# Fitting a nanobody to an HMA domain-containing protein

A methionine projects from a helix of the target, an HMA domain-containing protein from a Verrucomicrobiota bacterium. An asparagine and two glutamates lie near this flexible, greasy side chain, and neighbouring loops complete the site.

Target sequence: MKRTLFSIAVLLAFALAGCRREDVRTLTLELPGISPQETNKISAALSPYSGVKKDSFRWDFARGTLTLAYDSMQIAGANIRMAIEETGVRVVWPKKTEKRAGH

Starting nanobody (VHH): QVQLQESGGGLVQAGGSLRLSCAASGSISSITVAGWYRQAPGKLRELVAAISRGGRTRYADSVKGRFTISRDNAKNTVYLQMNSLKAEDTAVYYCNANIYRGSGARDYWGQGTQVTVSS

Predicted complex (target, then binder):
Amino acid sequence: MKRTLFSIAVLLAFALAGCRREDVRTLTLELPGISPQETNKISAALSPYSGVKKDSFRWDFARGTLTLAYDSMQIAGANIRMAIEETGVRVVWPKKTEKRAGH
Amino acid sequence: QVQLQESGGGLVQAGGSLRLSCAASGSISSITVAGWYRQAPGKLRELVAAISRGGRTRYADSVKGRFTISRDNAKNTVYLQMNSLKAEDTAVYYCNANIYRGSGARDYWGQGTQVTVSS
Repeated sequence: MKRTLFSIAVLLAFALAGCRREDVRTLTLELPGISPQETNKISAALSPYSGVKKDSFRWDFARGTLTLAYDSMQIAGANIRMAIEETGVRVVWPKKTEKRAGH
Repeated sequence: QVQLQESGGGLVQAGGSLRLSCAASGSISSITVAGWYRQAPGKLRELVAAISRGGRTRYADSVKGRFTISRDNAKNTVYLQMNSLKAEDTAVYYCNANIYRGSGARDYWGQGTQVTVSS
């Protein structure tokens, strides 16, 4: 009888609670051939994004990666990739994902 | 205060077309990166399409050639043209826009619009 109203109220409460919380995640970006001379333009491109933790950057030039922390409530990982690509740096995008339980 | 409002969802027959719109309102300097995500029941939310400030686009493999993302910066609006719709496209579609307000940019999300493709 009130199941529809209860379901709607529960969904709204979860959505509001989710919108207010931080969700800090680690992202490893594959940037093949990235050089030390290119780090400043990537840092500058990411500087406007409030959710990107700029003091978390870890560069691995041998592997061609940048690892960073970000708040997924403020910026999606795809948007970080797009911002880096706009600098002209090549970014490897995830392929179609296999479903994995628990992750 | 910024809000994103999706529109254009609904019921459509397989092979049909829909155009989703996402209008941003409030105190906005610019939209940087925007995109569309979708979530079907029992599945994880997935990126459908994204568009950068400079107009570079990315698509999920399952929608390439059928969907087109575009933006109208004068209207602060992002569009998803969906052609050749299939039953597997049935989902709630969410607009995502990263919005610069002068001192920083962050993501905003719409409430979602249902797209249902009947056979």

All structures and effects on binding were predicted by computer, not measured. Residues are numbered sequentially along each chain, not by an antibody scheme.

At the start, the methionine, M82, lay against the binder's V33 in CDR1 and its A50 and R58 in CDR2. CDR2 also met the target's E85 and E86, while CDR3 reached the target's N79 and its loops around Y49 and Q74. Each mutant was built from, and compared with, the best design so far, called the incumbent.

## CDR2 and the methionine

The first mutant, G54→P with R58→K in CDR2, ranked far lower than the incumbent. The G54 backbone had hydrogen-bonded to the target's E86, while R58 lay against the target's M82 and W93 and formed a salt bridge with its E85. No reliable pose emerged. Proline restricts the backbone and lacks an amide hydrogen, and lysine lacks arginine's flat guanidinium group, so either could have been responsible.

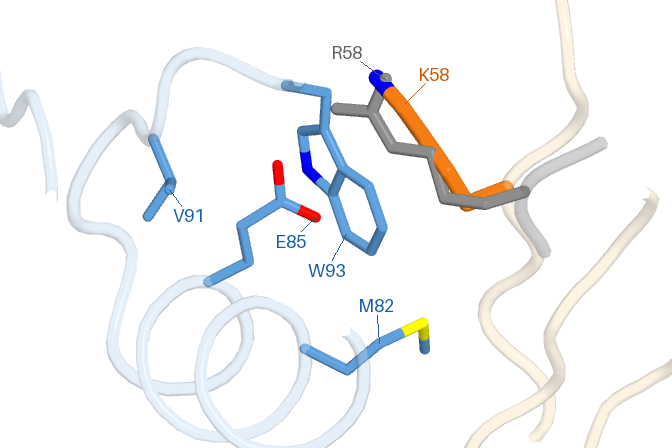
R58→K is shown near target M82, E85 and W93, with the old side chain gray, the new one orange and target residues blue. Each close-up shows one of several predicted models, with close polar atoms joined by dashes; the text goes by what most predictions agree on, which may be fewer bonds.

With A50→F and R58→Y, the next mutant scored about level with the incumbent, which was retained. In a shifted pose, F50 touched target N79 as well as M82. Y58 gave up the salt bridge and M82, resting against target A78, W93 and T97. New aromatic packing may have offset the losses.

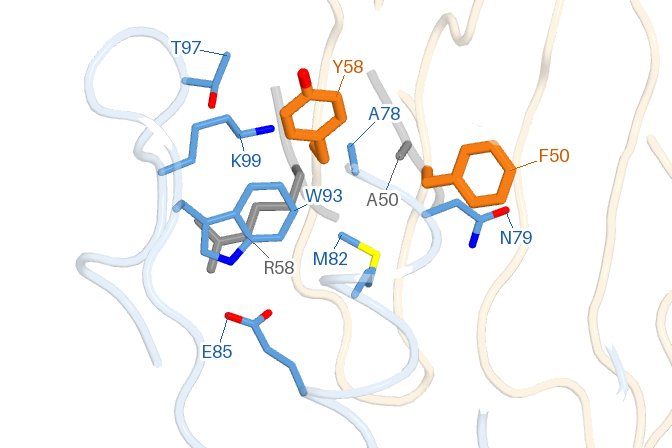
R58→Y and A50→F are shown with target A78, N79, M82, E85 and W93.

## CDR3 and the target's loops

Pairing A50→S with D107→S made predicted binding far weaker. In CDR3, D107 had paired backbones with target Q74, touched target I75, and hydrogen-bonded to the target's N79 and A76 backbone. The mutant could not be placed confidently. Serine may have been too short at 107, or too polar beside the methionine at 50.

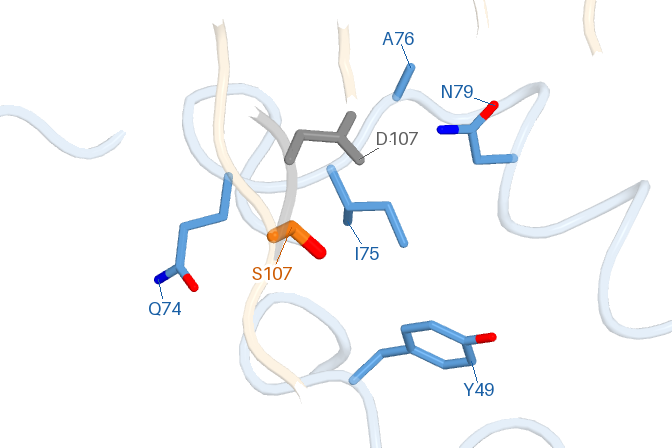
D107→S is shown beside target Q74, I75, A76 and N79.

A mutant carrying T32→I, S52→G, G104→L and R106→Q scored far below the incumbent. T32 had rested on target Y49 and R106 on target Q74, while G104 only grazed the target. Glycine removed the S52 hydroxyl, and presumably its hydrogen bond to target E86, but without a dependable pose the cause stayed open.

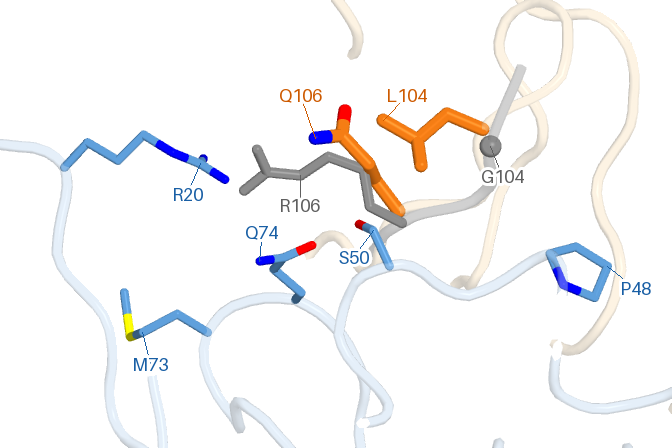
R106→Q and G104→L are shown with target P48, S50 and Q74.

Together, T32→L, R53→S, Y100→L and S103→G underperformed badly in silico, leaving the pose uncertain. Of the replaced residues, only T32 had made a firm contact, with target Y49. Leucine may have fitted poorly there, or the other changes may have reshaped CDR2 and CDR3.

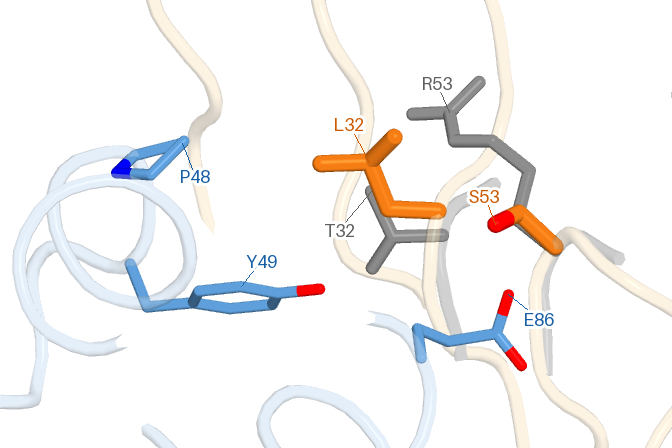
T32→L and R53→S are shown with target P48, Y49 and E86.

The CDR3 changes N96→K, G104→L and D107→E ranked much lower. Both N96 and D107 had hydrogen-bonded to target N79, and a long, charged lysine may have been hard to accommodate there. No trustworthy complex was available to separate the effects.

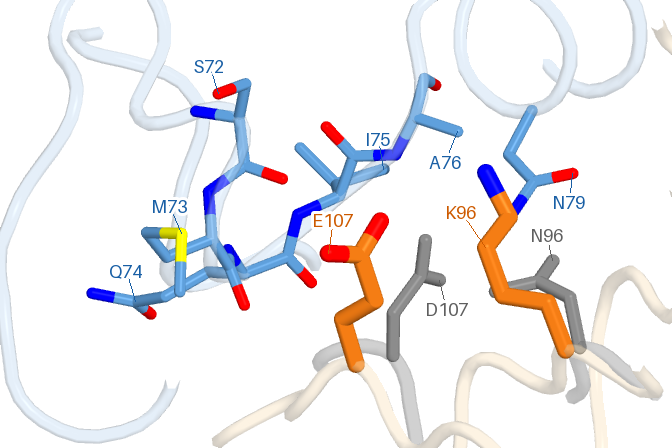
D107→E and N96→K are laid onto the incumbent's pose near target Q74, A76 and N79.

For N98→K, Y100→E, G104→M and R106→P, predicted binding was far weaker, with no settled pose. N98 had leaned on target Y49 and R106 on target Q74. Proline could have distorted CDR3 between A105 and D107, both of which paired with the target's backbone.

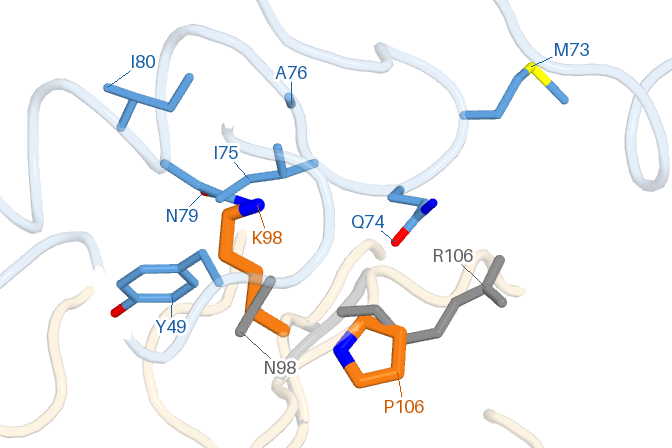
N98→K and R106→P are laid onto the incumbent's pose near target Y49, Q74 and N79.

## The helix face and its glutamates

The combination V33→I, S52→N, G54→S and D107→E ranked higher and became the incumbent. The pose shifted, and I33, one carbon larger than valine, reached target A83 as well as N79 and M82. N52 hydrogen-bonded to the target's M82 backbone. Position 54 lost its backbone bond to target E86, but the binder's R53 gained one, and its T32 gained a hydrogen bond to target Y49. E107 kept the loop contacts but not the bond to target N79. Fuller packing on the helix plausibly helped, though no change was isolated.

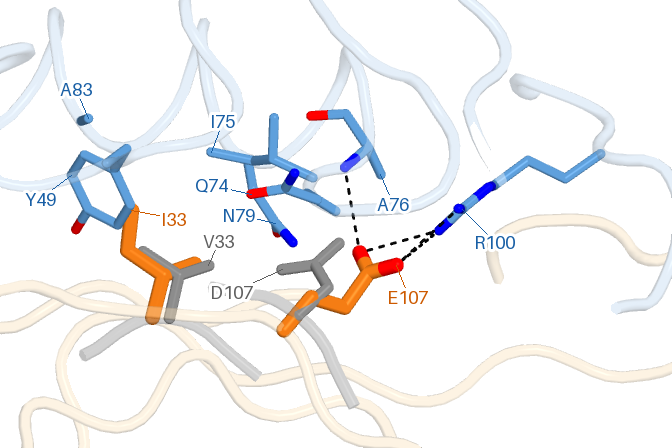
D107→E and V33→I are shown with target Y49, Q74, N79 and A83.

Next, N52→S, S54→K and R106→K outperformed that design in silico, and all were carried forward. The restored S52 and the K54 backbone both hydrogen-bonded to target E86, and K106 settled against target Q74. The binder's framework residues Y37, L44 and R45 also picked up contacts at target E98 and K99. A hydroxyl donor and a nearby positive charge suit a glutamate, which may explain part of the gain, although the binder's R53 lost a salt bridge to E86.

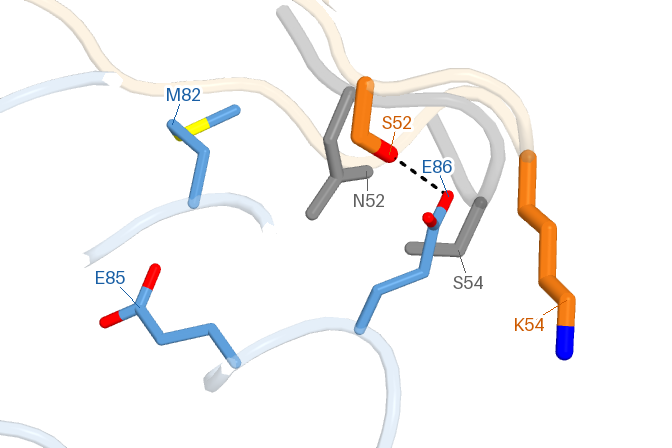
N52→S and S54→K are shown with target M82, E85 and E86.

The mutant with I33→D, A50→S and E107→D scored far below the new incumbent and had no reliable pose. I33 had nestled among target Y49, N79, M82 and A83, with A50 also on M82. Since aspartate had served at 107 in the starting design, charge and polarity around the methionine seemed the likelier problem.

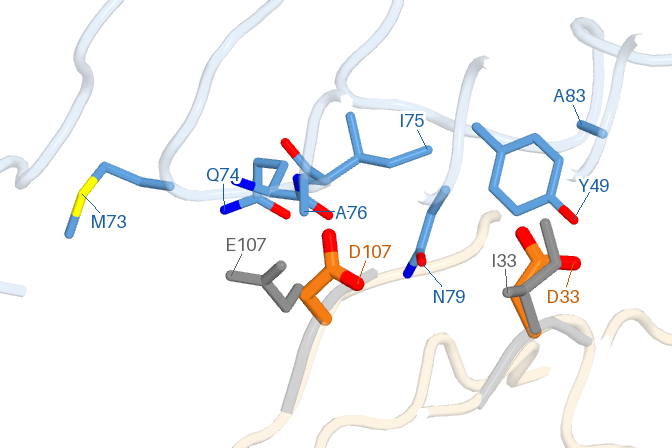
E107→D and I33→D are laid onto the incumbent's pose near target Y49, Q74, N79 and A83.

## The ends of CDR3 and its backbone pairing

Introducing G55→V, N96→A and A105→P weakened predicted binding greatly. G55 had only brushed target E86, N96 had hydrogen-bonded to target N79, and A105 had paired backbones with target P48 and S50. Proline cannot donate a backbone hydrogen bond, so it may have broken that pairing, though the pose was too uncertain to tell.

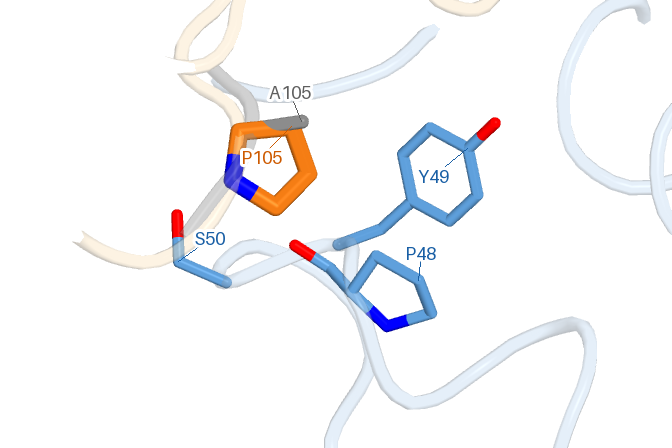
A105→P is laid onto the incumbent's pose beside target P48, Y49 and S50.

With Y100→K and E107→M, the mutant scored above the incumbent and replaced it. Binder position 100 made no lasting contact before or after. M107 kept the backbone pairing with target Q74 and lay along target M73, Q74 and I75. Gone were the glutamate's bond to the target's A76 backbone, its salt bridge with target K99, and the recently gained framework contacts. Nonpolar packing on this loop may have outweighed those losses, although an indirect effect of K100 remained possible.

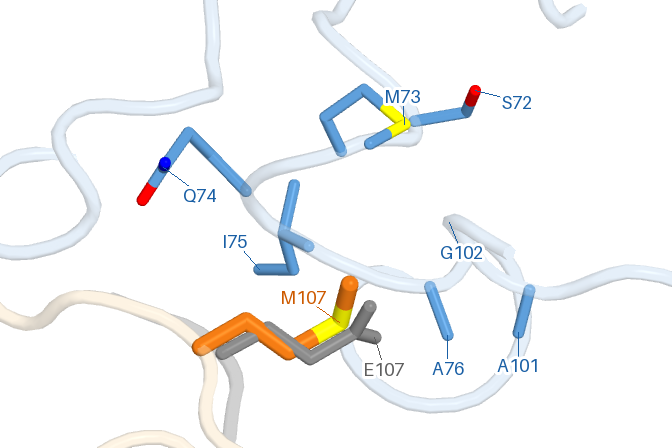
E107→M is shown against target M73, Q74, I75 and A76.

The set I33→R, G55→L and N96→P ranked far lower, without a credible pose. G55 and N96 had been only marginally in contact, whereas I33 sat between the target's Y49 and its helix. Arginine was probably too long and charged for that spot, and proline may have disturbed the base of CDR3.

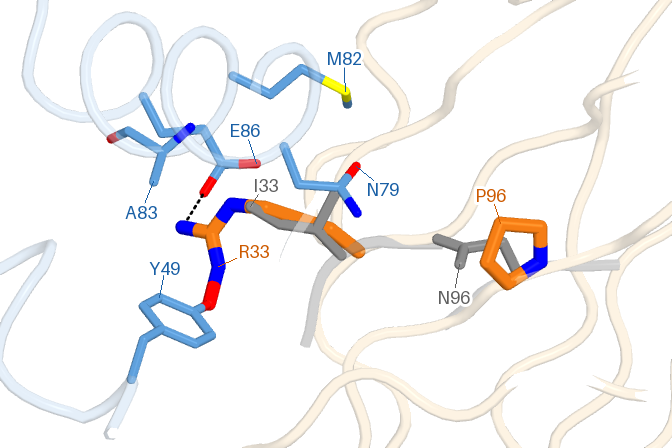
I33→R and N96→P are shown with target Y49, N79, M82 and A83.

Combining R58→K, N98→L and A105→S gave much weaker predicted binding. K58 still touched target W93 but lost target M82 and the salt bridge to E85, suggesting that charge alone could not replace arginine. L98 packed against target Y49, I75 and N79, but lacked asparagine's hydrogen bonds to the target's N79 and Q74 backbone. S105 still paired with target P48 but no longer with S50, and the binder's T32 let go of target Y49.

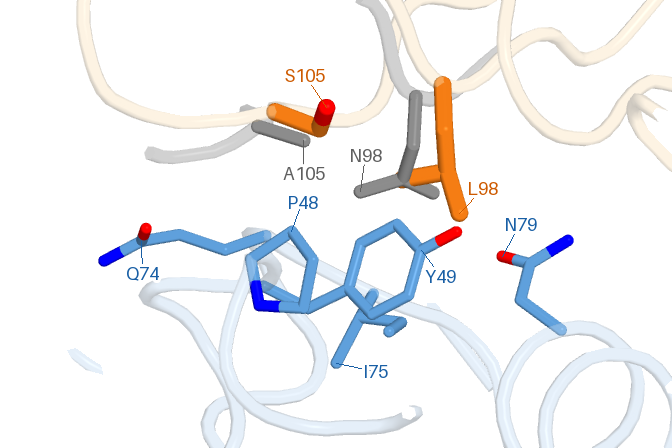
N98→L and A105→S are shown with target P48, Y49, Q74 and N79.

The pair N98→D and M107→D underperformed heavily in silico, and no dependable complex emerged. Aspartate resembles asparagine in shape, but its side chain cannot donate a hydrogen bond to the target's Q74 backbone. The pair also removed methionine's packing on target M73 and may have put two negative charges close together.

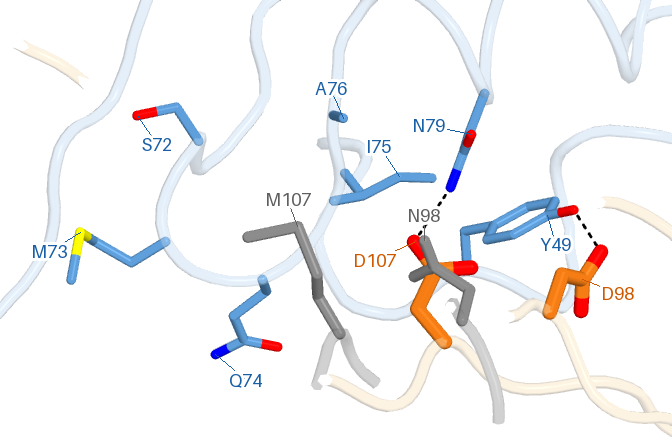
M107→D and N98→D are shown with target M73, Q74, I75 and N79.

## CDR1 and CDR2 along the helix

A mutant with I33→H and R56→N scored far below the incumbent and could not be positioned reliably. A polar ring replaced the aliphatic side chain beside target M82 and A83, and a neutral amide replaced the arginine that had formed a salt bridge with target E85. Either loss might have mattered.

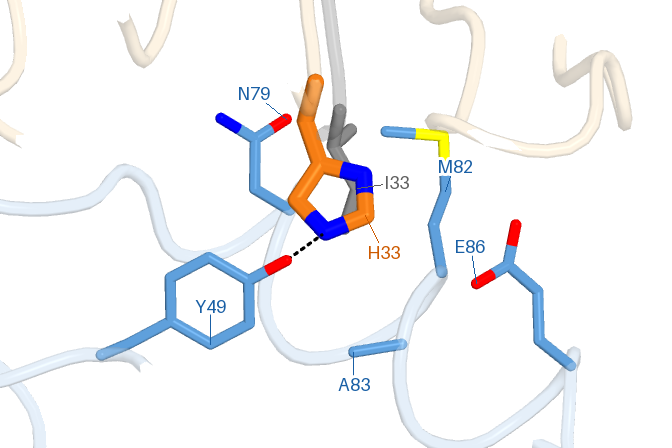
I33→H is shown among target Y49, N79, M82 and A83.

In CDR2, A50→V, S52→R, G55→K and R56→I together ranked much lower, with no clear pose. Extra positive charge near the target's glutamates was evidently not enough. Arginine may have crowded the place where S52 bonded to target E86, and isoleucine could not keep the salt bridge to target E85.

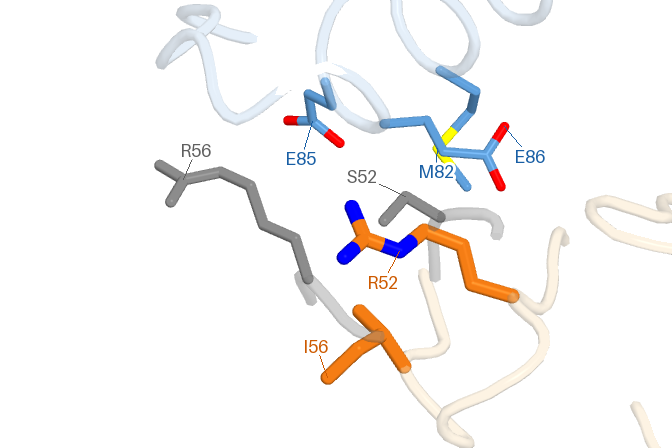
S52→R and R56→I are shown with target M82, E85 and E86.

With S52→D, G55→D, R56→V and G104→F, predicted binding was far weaker. In a shifted pose, D52 sat close to the like-charged target E86, and the binder's K54 lost its earlier contacts with that glutamate, bonding to its backbone instead. V56 lost the salt bridge to target E85, and D55 found no steady partner. F104 gained packing on target P48, apparently too little to offset the charge mismatch.

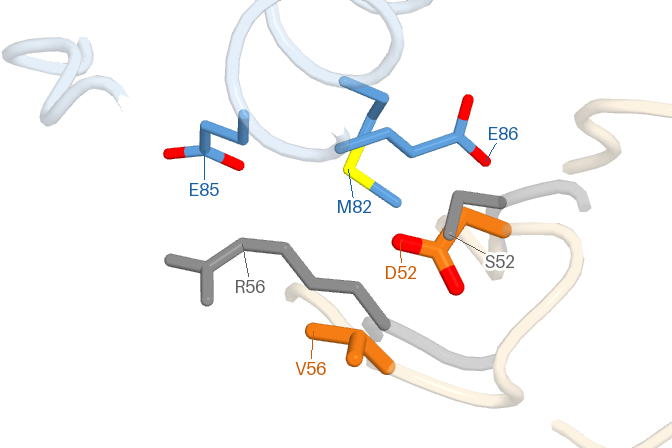
S52→D and R56→V are shown with target M82, E85 and E86.

The changes I33→Q, R56→E and R58→I underperformed by a wide margin in silico, leaving the pose unresolved. Both arginines that had paired with target E85 were gone, one replaced by a potentially repelling acid. Glutamine also brought polarity to the spot beside target M82.

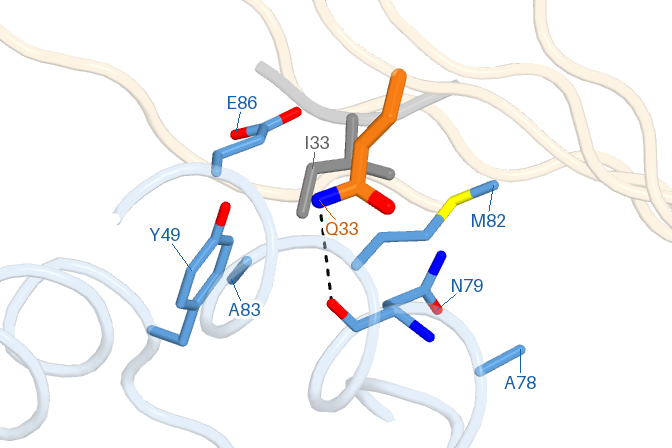
I33→Q is shown among target Y49, N79, M82 and A83.

## The whole interface

The best design carried V33→I, G54→K, Y100→K, R106→K and D107→M relative to the start. It ranked far higher than the starting nanobody, and its interface was predicted with confidence.

Final sequence: QVQLQESGGGLVQAGGSLRLSCAASGSISSITIAGWYRQAPGKLRELVAAISRKGRTRYADSVKGRFTISRDNAKNTVYLQMNSLKAEDTAVYYCNANIKRGSGAKMYWGQGTQVTVSS

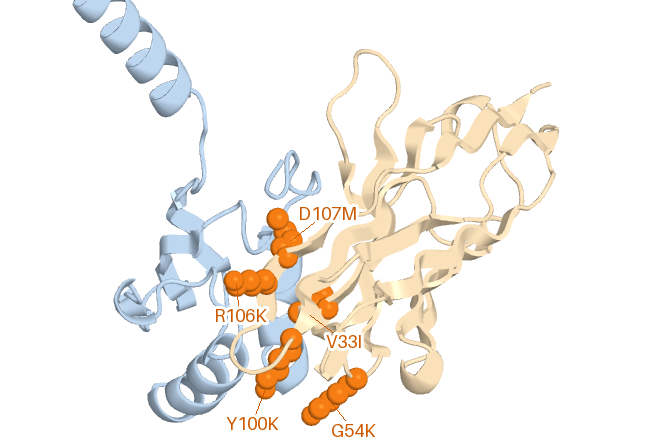
The final complex is shown with the target pale blue, the binder pale orange and side chains that differ from the start as orange spheres.

Because every mutant combined changes, the preferences of single positions are inferences. Around the target's M82, the predictions favored nonpolar packing from isoleucine at binder position 33, supported by alanine at 50. For the target's E85 they favored arginines at 56 and 58, although tyrosine at 58 was tolerated alongside phenylalanine at 50. For its E86 they favored a small, neutral hydrogen-bond donor at 52 and backbone bonds from 53 and 54.

At the target's loops, the predictions favored the binder's T32 against Y49, its N98 bonding to N79 and the Q74 backbone, and its small A105 pairing with P48 and S50. Binder position 107 paired backbones with target Q74 in every incumbent and needed no charge, with methionine adding packing on target M73.

The predictions disfavored mutants with polar or charged residues at binder position 33, acids facing the target's glutamates, or replacements of the binder's R56, N96 or N98. They also argued against prolines in the binding loops, where much of this interface relied on backbone hydrogen bonds.